Minibinder design against the transcriptional regulator MraZ

Target, MraZ from Gammaproteobacteria: MFRGITSTTIDAKGRISIPTKHRDEINAACGGHLVITVDIDRCLLIYPFPEWERVESELLSLPNARKQVRRWHRLYLGYAKPCEIDAQSRLLLPNELREFAALKKNVFLLGQGNKFELWDEDRWNNNTQEWLQDEADSDDGESVLDRIIL

Starting binder: MSLIERLLYAESFEEAREAYKELLKNRELMDRFLRFLEENGYSDGIDDEENPRELMYYIDDDDYVEKARESYERLKGGKLEKVLKKFLKELQ

Folding the sequences together gives this model.
Amino acid sequence: MFRGITSTTIDAKGRISIPTKHRDEINAACGGHLVITVDIDRCLLIYPFPEWERVESELLSLPNARKQVRRWHRLYLGYAKPCEIDAQSRLLLPNELREFAALKKNVFLLGQGNKFELWDEDRWNNNTQEWLQDEADSDDGESVLDRIIL
Amino acid sequence: MSLIERLLYAESFEEAREAYKELLKNRELMDRFLRFLEENGYSDGIDDEENPRELMYYIDDDDYVEKARESYERLKGGKLEKVLKKFLKELQ
């Protein structure tokens, strides 16, 4: 189960370092075998291979006749690339994926339970401010979060 | 002479580079070294020319040999030497 946020940088070859805690969890879960794809929010999604297989199966089970489903297939399946953590605990980010997410040098690696999200630092900071403003302006009366003790 | 001693006492960049390449083949030792570096404040994401991890990123990369050489020469008598000596003591 992946948790927390890590600040890191992309090196000259397009690699990021994976903290040893997460490396241990990834190796235990999948032997270092991952899949990277993109998200509609213009970040990268990084799954252990078994988790990706479940996601892929669910995406493929959707009726392809629907235009929105075909767009999801092109996005999430079309950009998906297998990858592995190297001996230096580094993960190579394919160039087209880095371009899709507009990743510059400084990035945030977010543990999200069964996967990671990788965000450009500036875009993450901007999005977080927008999300907090949206929450401050929103009053839908009741939400799932209201039932959780924080 | 252990791989860590070969790296610590290398007399040239070429010797250090060969020792590091052999270290990369020793998965268990490499994992211990990376964890040691992280525990001692040399985690990735620190953009500091005195950080030994900078050297590690380039030392085995044929495209960056000159960058790795410059980094090695800058670090070999300072931070790298200290880190390797400390790690060697932990292995014993």

All structures and binding outcomes here were computed predictions, and none was measured experimentally.

Variant 1. With E50D and Y64E, predicted engagement of the target persisted essentially unchanged. Binder loop position 50 made no steady contact in either form. In another loop, Y64 had packed against target A12 and K13, while glutamate kept only K13, suggesting that the ring was dispensable. The starting design remained the incumbent.

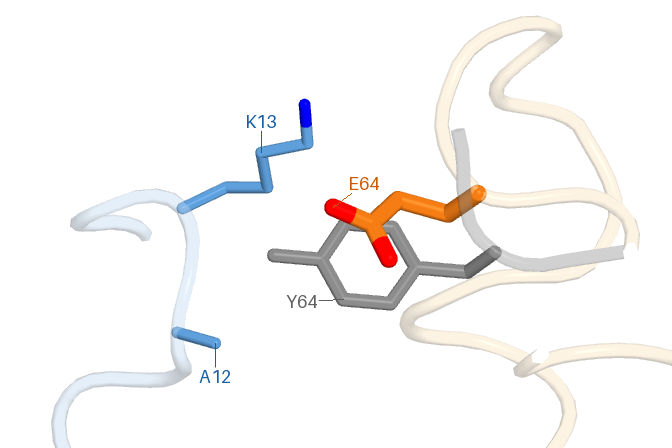
Y64E beside target A12 and K13, with the old side chain in gray, the new one in orange and target residues in blue. The close-ups each come from a single predicted structure, whose polar contacts are dashed; the text goes by what most predictions agree on, which may be fewer bonds.

Variant 2. D44P with M56F was predicted to bind more strongly than the incumbent. Proline at loop position 44 gave up hydrogen bonds to target T8 and the S17 backbone but still packed on S17. In helix 4, M56 had only grazed target Q88, whereas F56 made a backbone hydrogen bond to it. Binder D61 also gained a salt bridge to target R15. A stiffer loop or a better seated helix may have helped, and both mutations were carried forward.

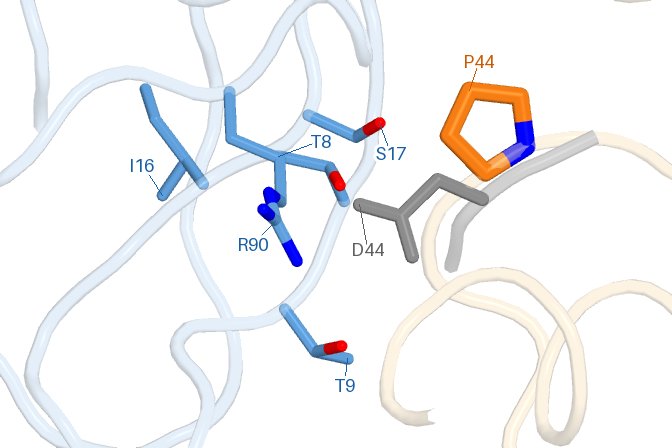
D44P with target T8, T9, I16, S17 and R90.

Variant 3. Under E38A and Y64F, predicted affinity moved sharply downward, and no reliable complex emerged. E38, in helix 3, had packed on target P19 and T20 and hydrogen-bonded to the side chain and backbone of T20. Alanine cannot supply those side-chain bonds, which seemed a likelier cause than removing the hydroxyl of Y64 beside target A12 and K13. The incumbent stayed.

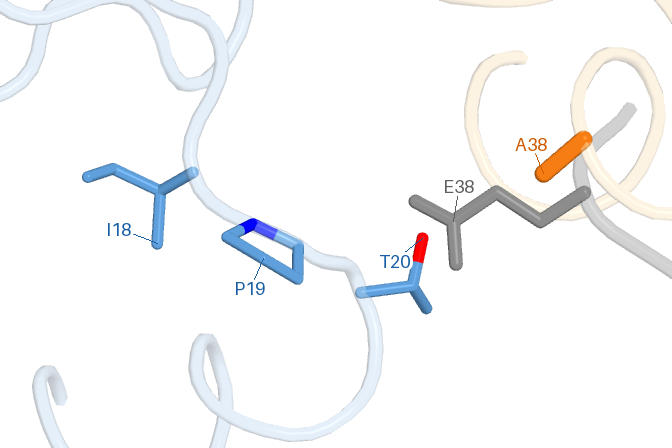
E38A with target I18, P19 and T20.

Variant 4. Under L34I and D61L, modelled binding was far worse, with no dependable placement on the target. L34, in helix 3, had packed on target Q88, and loop residue D61 had formed salt bridges to target K13 and R15. Leucine removed that charge pairing, while isoleucine's branching near the backbone may have disturbed the helix or its fit. Neither mutation was kept.

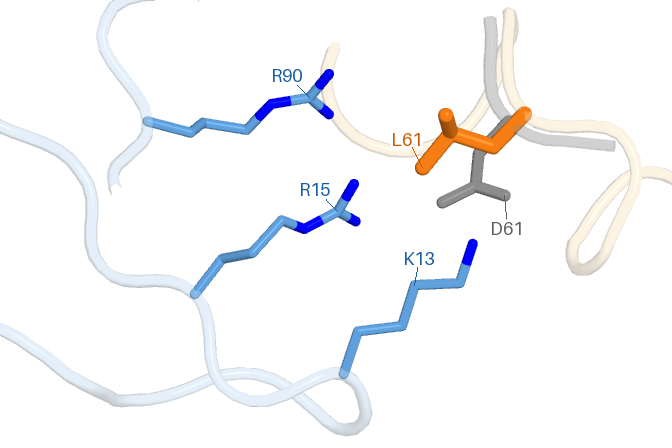
D61L, laid onto the earlier design's pose, with target K13, R15 and R90.

Variant 5. Predicted engagement by the L34E and S43D variant waned greatly, leaving the binding mode uncertain. Binder loop residue S43 had made no steady contact, so suspicion fell on position 34, where a charge replaced the nonpolar side chain lying against target Q88. Both mutations were dropped.

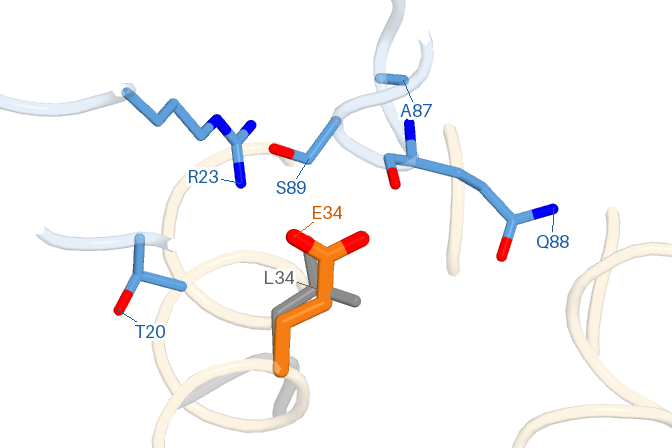
L34E, laid onto the earlier design's pose, with target T20, R23, A87, Q88 and S89.

Variant 6. E38D with Y64L came out weaker than the incumbent in the prediction. Aspartate preserved the hydrogen bonds to target T20 but lost the packing on P19 and T20. L64 touched target K13 but no longer A12. Since variant 1 had tolerated losing the A12 contact, the shorter reach at position 38 was the more plausible cost. The pair was discarded.

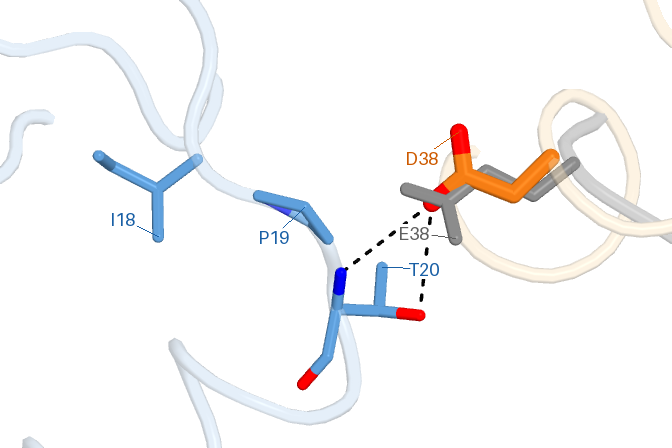
E38D with target I18, P19 and T20.

Variant 7. Under Y57H and D63N, the computed affinity fell. In helix 4, histidine retained the tyrosine's contacts with target D11 and R90 and added a backbone hydrogen bond to R15. Loop residue D63 had packed on target K13 and formed a salt bridge with it, while neutral asparagine only brushed it. The lost charge pair probably mattered, although binder R35 also came near the like-charged target R23. The incumbent was retained.

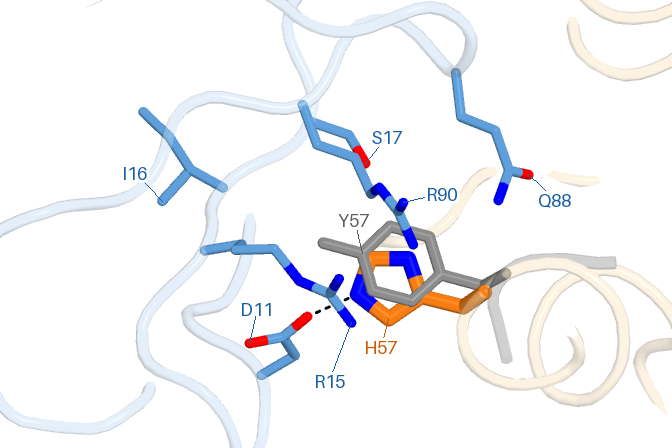
Y57H with target D11, R15, I16, S17, Q88 and R90.

Variant 8. With D47S and D60Q, predicted binding was much worse, and the binder could not be placed with confidence. Both aspartates lay in loops: D47 had paired with target K105, and D60 had paired with target R90 while hydrogen-bonding to Q88. Neutral side chains cannot form salt bridges, a likely reason for the decline. Neither change was adopted.

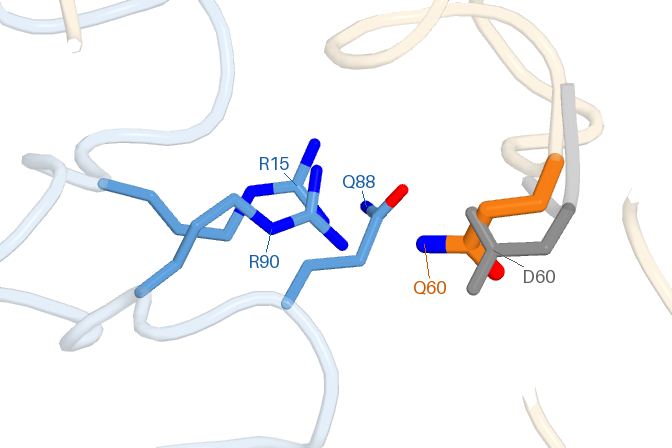
D60Q with target R15, Q88 and R90.

Variant 9. Modelled engagement by the L34N and D63N variant dropped steeply, and no trustworthy pose remained. The mutations replaced the leucine against target Q88 with a small polar residue and removed a charge facing target K13. D63N had accompanied a milder loss in variant 7, which hinted that L34N added damage of its own. The incumbent stood.

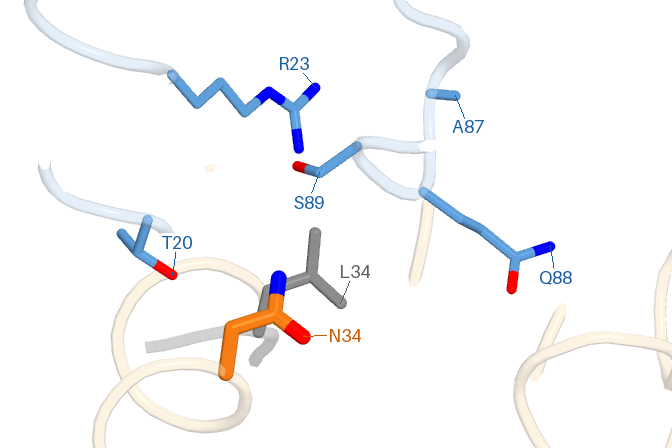
L34N with target T20, R23, A87, Q88 and S89.

Variant 10. Against the incumbent, D31P with E38R was predicted to be far weaker, without a credible docked structure. Proline removed the salt bridge from D31 to target R23 and could have distorted helix 3. Arginine put a long, positive hydrogen-bond donor where E38 had accepted bonds from target T20. Either could have been enough, and both were rejected.

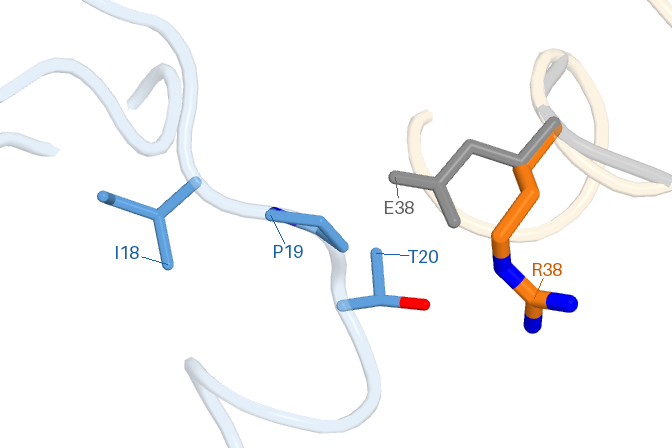
E38R, laid onto the earlier design's pose, with target I18, P19 and T20.

Variant 11. Under E50D and E54Y, predicted affinity moved upward. Neither loop position 50 nor position 54 in helix 4 touched the target steadily, before or after, so the contacts did not explain the gain. E50D had also appeared in the neutral variant 1, but with a different partner on an earlier design, so the credit could not be assigned. This variant became the incumbent.

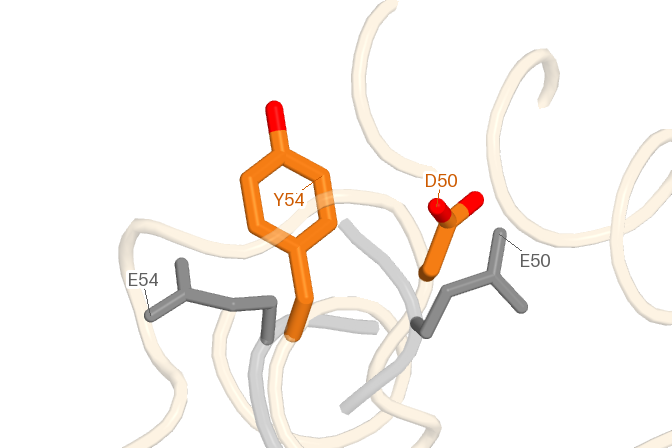
E50D and E54Y, with no target residue close enough to be drawn.

Variant 12. Under D31Q and R53N, binding was expected to be worse. Q31 still packed on target R23 and hydrogen-bonded to it, but the salt bridge was gone. In helix 4, R53 had hydrogen-bonded to target Q88, which the shorter asparagine no longer steadily reached. Either loss may have contributed, and the incumbent was kept.

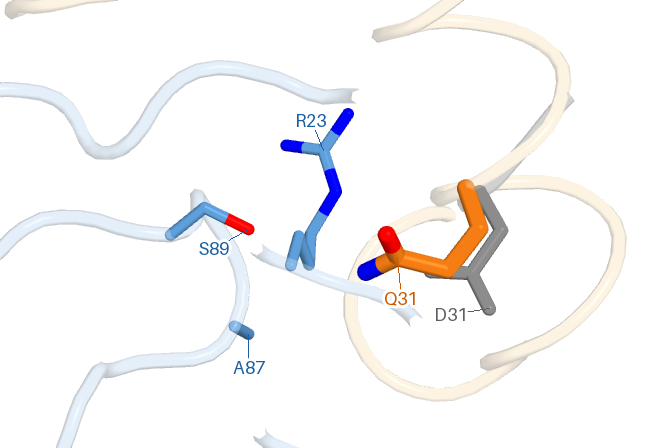
D31Q with target R23, A87 and S89.

Variant 13. Computed engagement by the D47A and D63A variant weakened drastically, and no reliable pose was found. Binder D47 had hydrogen-bonded to target T9 and paired with K105, while binder D63 had paired with target K13. Alanine offers neither charge nor side-chain hydrogen bonds, so the result again suggested that the loop aspartates helped anchor the binder. Both mutations were set aside.

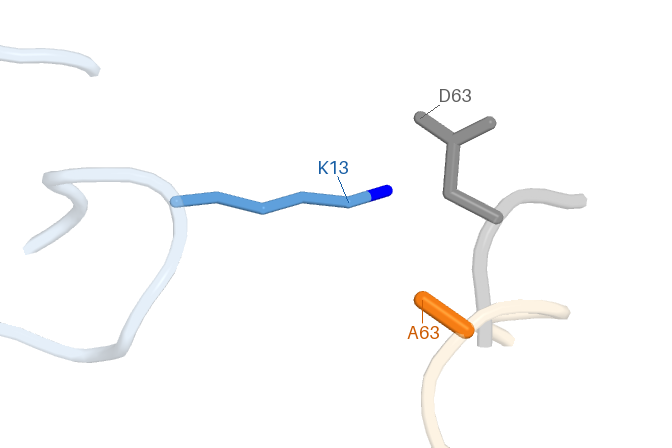
D63A with target K13.

Variant 14. Y64E with E70A was predicted to be stronger than the incumbent. Y64 had packed on target K13, whereas E64 only skimmed A12 and K13. Position 70, in helix 5, made no steady contact either way. No new contact accounted for the gain. Moving negative charge toward the target's basic patch may have helped, although Y64E had brought no benefit alongside E50D in variant 1. Both mutations were carried forward.

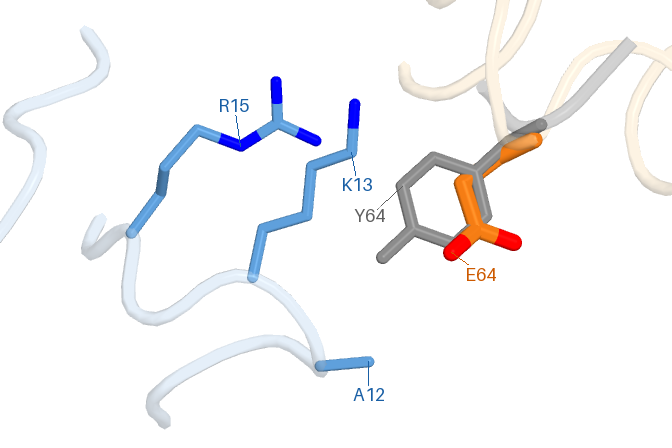
Y64E with target A12, K13 and R15.

Variant 15. Under R27E and D60Q, the modelled affinity declined. Position 27, in helix 3, lost only a glancing contact with target N27. Q60 kept the hydrogen bond to target Q88 and packed on Q88 and R90, but could not form the salt bridge. Binder D61 gained a bridge to R90 while losing K13, and binder E64 picked up target K13 and R15. Binder M30 also left Q88. The rearrangement apparently did not compensate for D60, and the incumbent stayed.

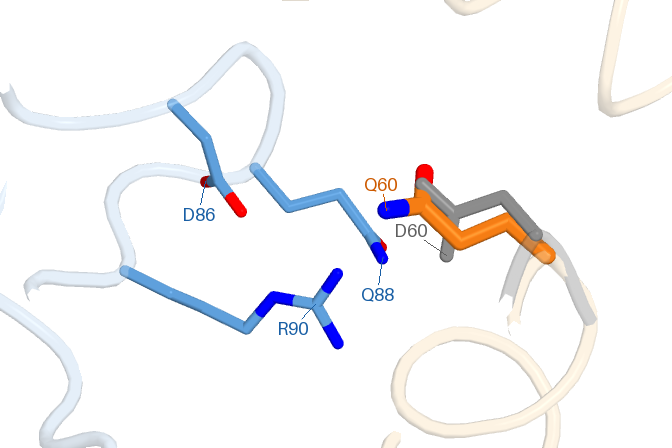
D60Q with target D86, Q88 and R90.

Variant 16. With Y58L and D61F, predicted binding was far worse, and the complex was too uncertain to interpret. Y58, in helix 4, had only lightly touched target D11 and R15. As in variant 4, a hydrophobic residue replaced the aspartate bridging target K13 and R15, making D61F the likelier cause. Neither mutation was retained.

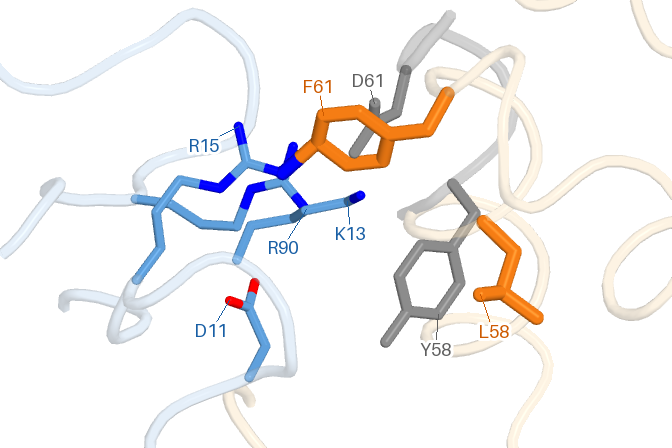
D61F and Y58L with target D11, K13, R15 and R90.

Variant 17. Predicted engagement by the L24I and E38I variant waned severely, with no convincing pose. L24, in helix 2, had packed on target A87 and Q88, and isoleucine may have fitted differently there. At position 38, isoleucine could not reproduce the glutamate's hydrogen bonds to target T20. Both mutations were dropped.

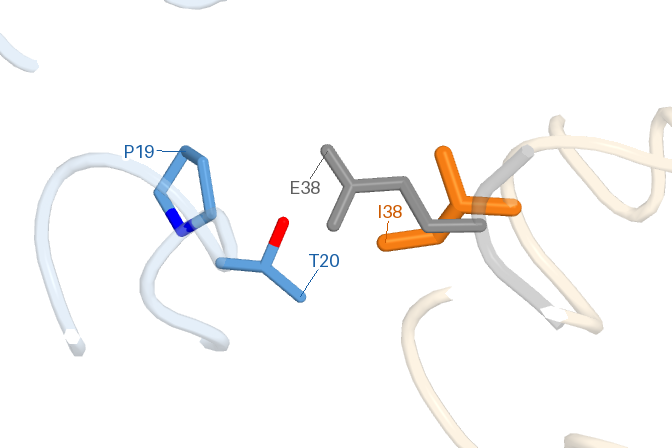
E38I, laid onto the earlier design's pose, with target P19 and T20.

The best design was variant 14, which carried D44P, E50D, E54Y, M56F, Y64E and E70A. It was predicted to bind far better than the starting design, with a confidently modelled interface.

Final binder: MSLIERLLYAESFEEAREAYKELLKNRELMDRFLRFLEENGYSPGIDDEDNPRYLFYYIDDDDEVEKARASYERLKGGKLEKVLKKFLKELQ

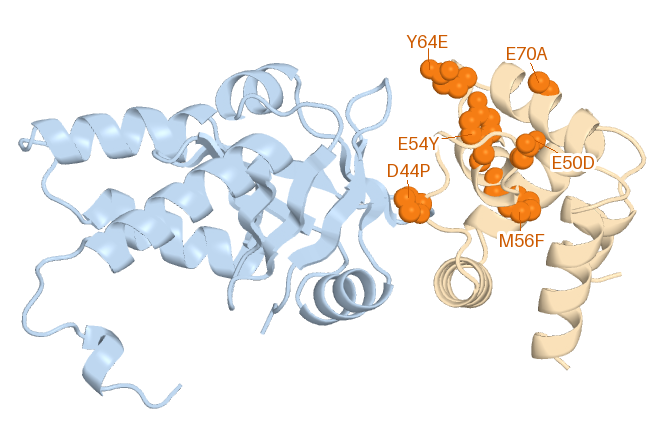
The whole final complex, with the target in pale blue, the binder in pale orange and side chains that differ from the start as orange spheres.

The predictions favored a binder that met MraZ's basic residues with acidic ones: binder D31 at target R23, D47 at K105, D60 at R90, D61 at K13 and R15, and D63 at K13. Every variant that neutralized one of these fared worse, even when an amide kept the contact. Mutations always came in pairs, so the role of each position remained an inference.

Target T20 was best served by glutamate at binder position 38, which combined hydrogen bonding with enough length to pack. Around target Q88, the favored binder supplied packing from Y20, L24, M30 and L34, and hydrogen bonds from Y20, R53, D60 and, through a backbone bond, F56. Binder Y57 lay against target D11 and R90, and binder R35 paired with target D24.

The predicted gains came with proline at 44 and phenylalanine at 56, and with changes at positions that had little or no target contact. The changes to avoid, by these predictions, were removing the interface carboxylates, shortening or replacing E38, and exchanging L34 for a polar, charged or beta-branched residue.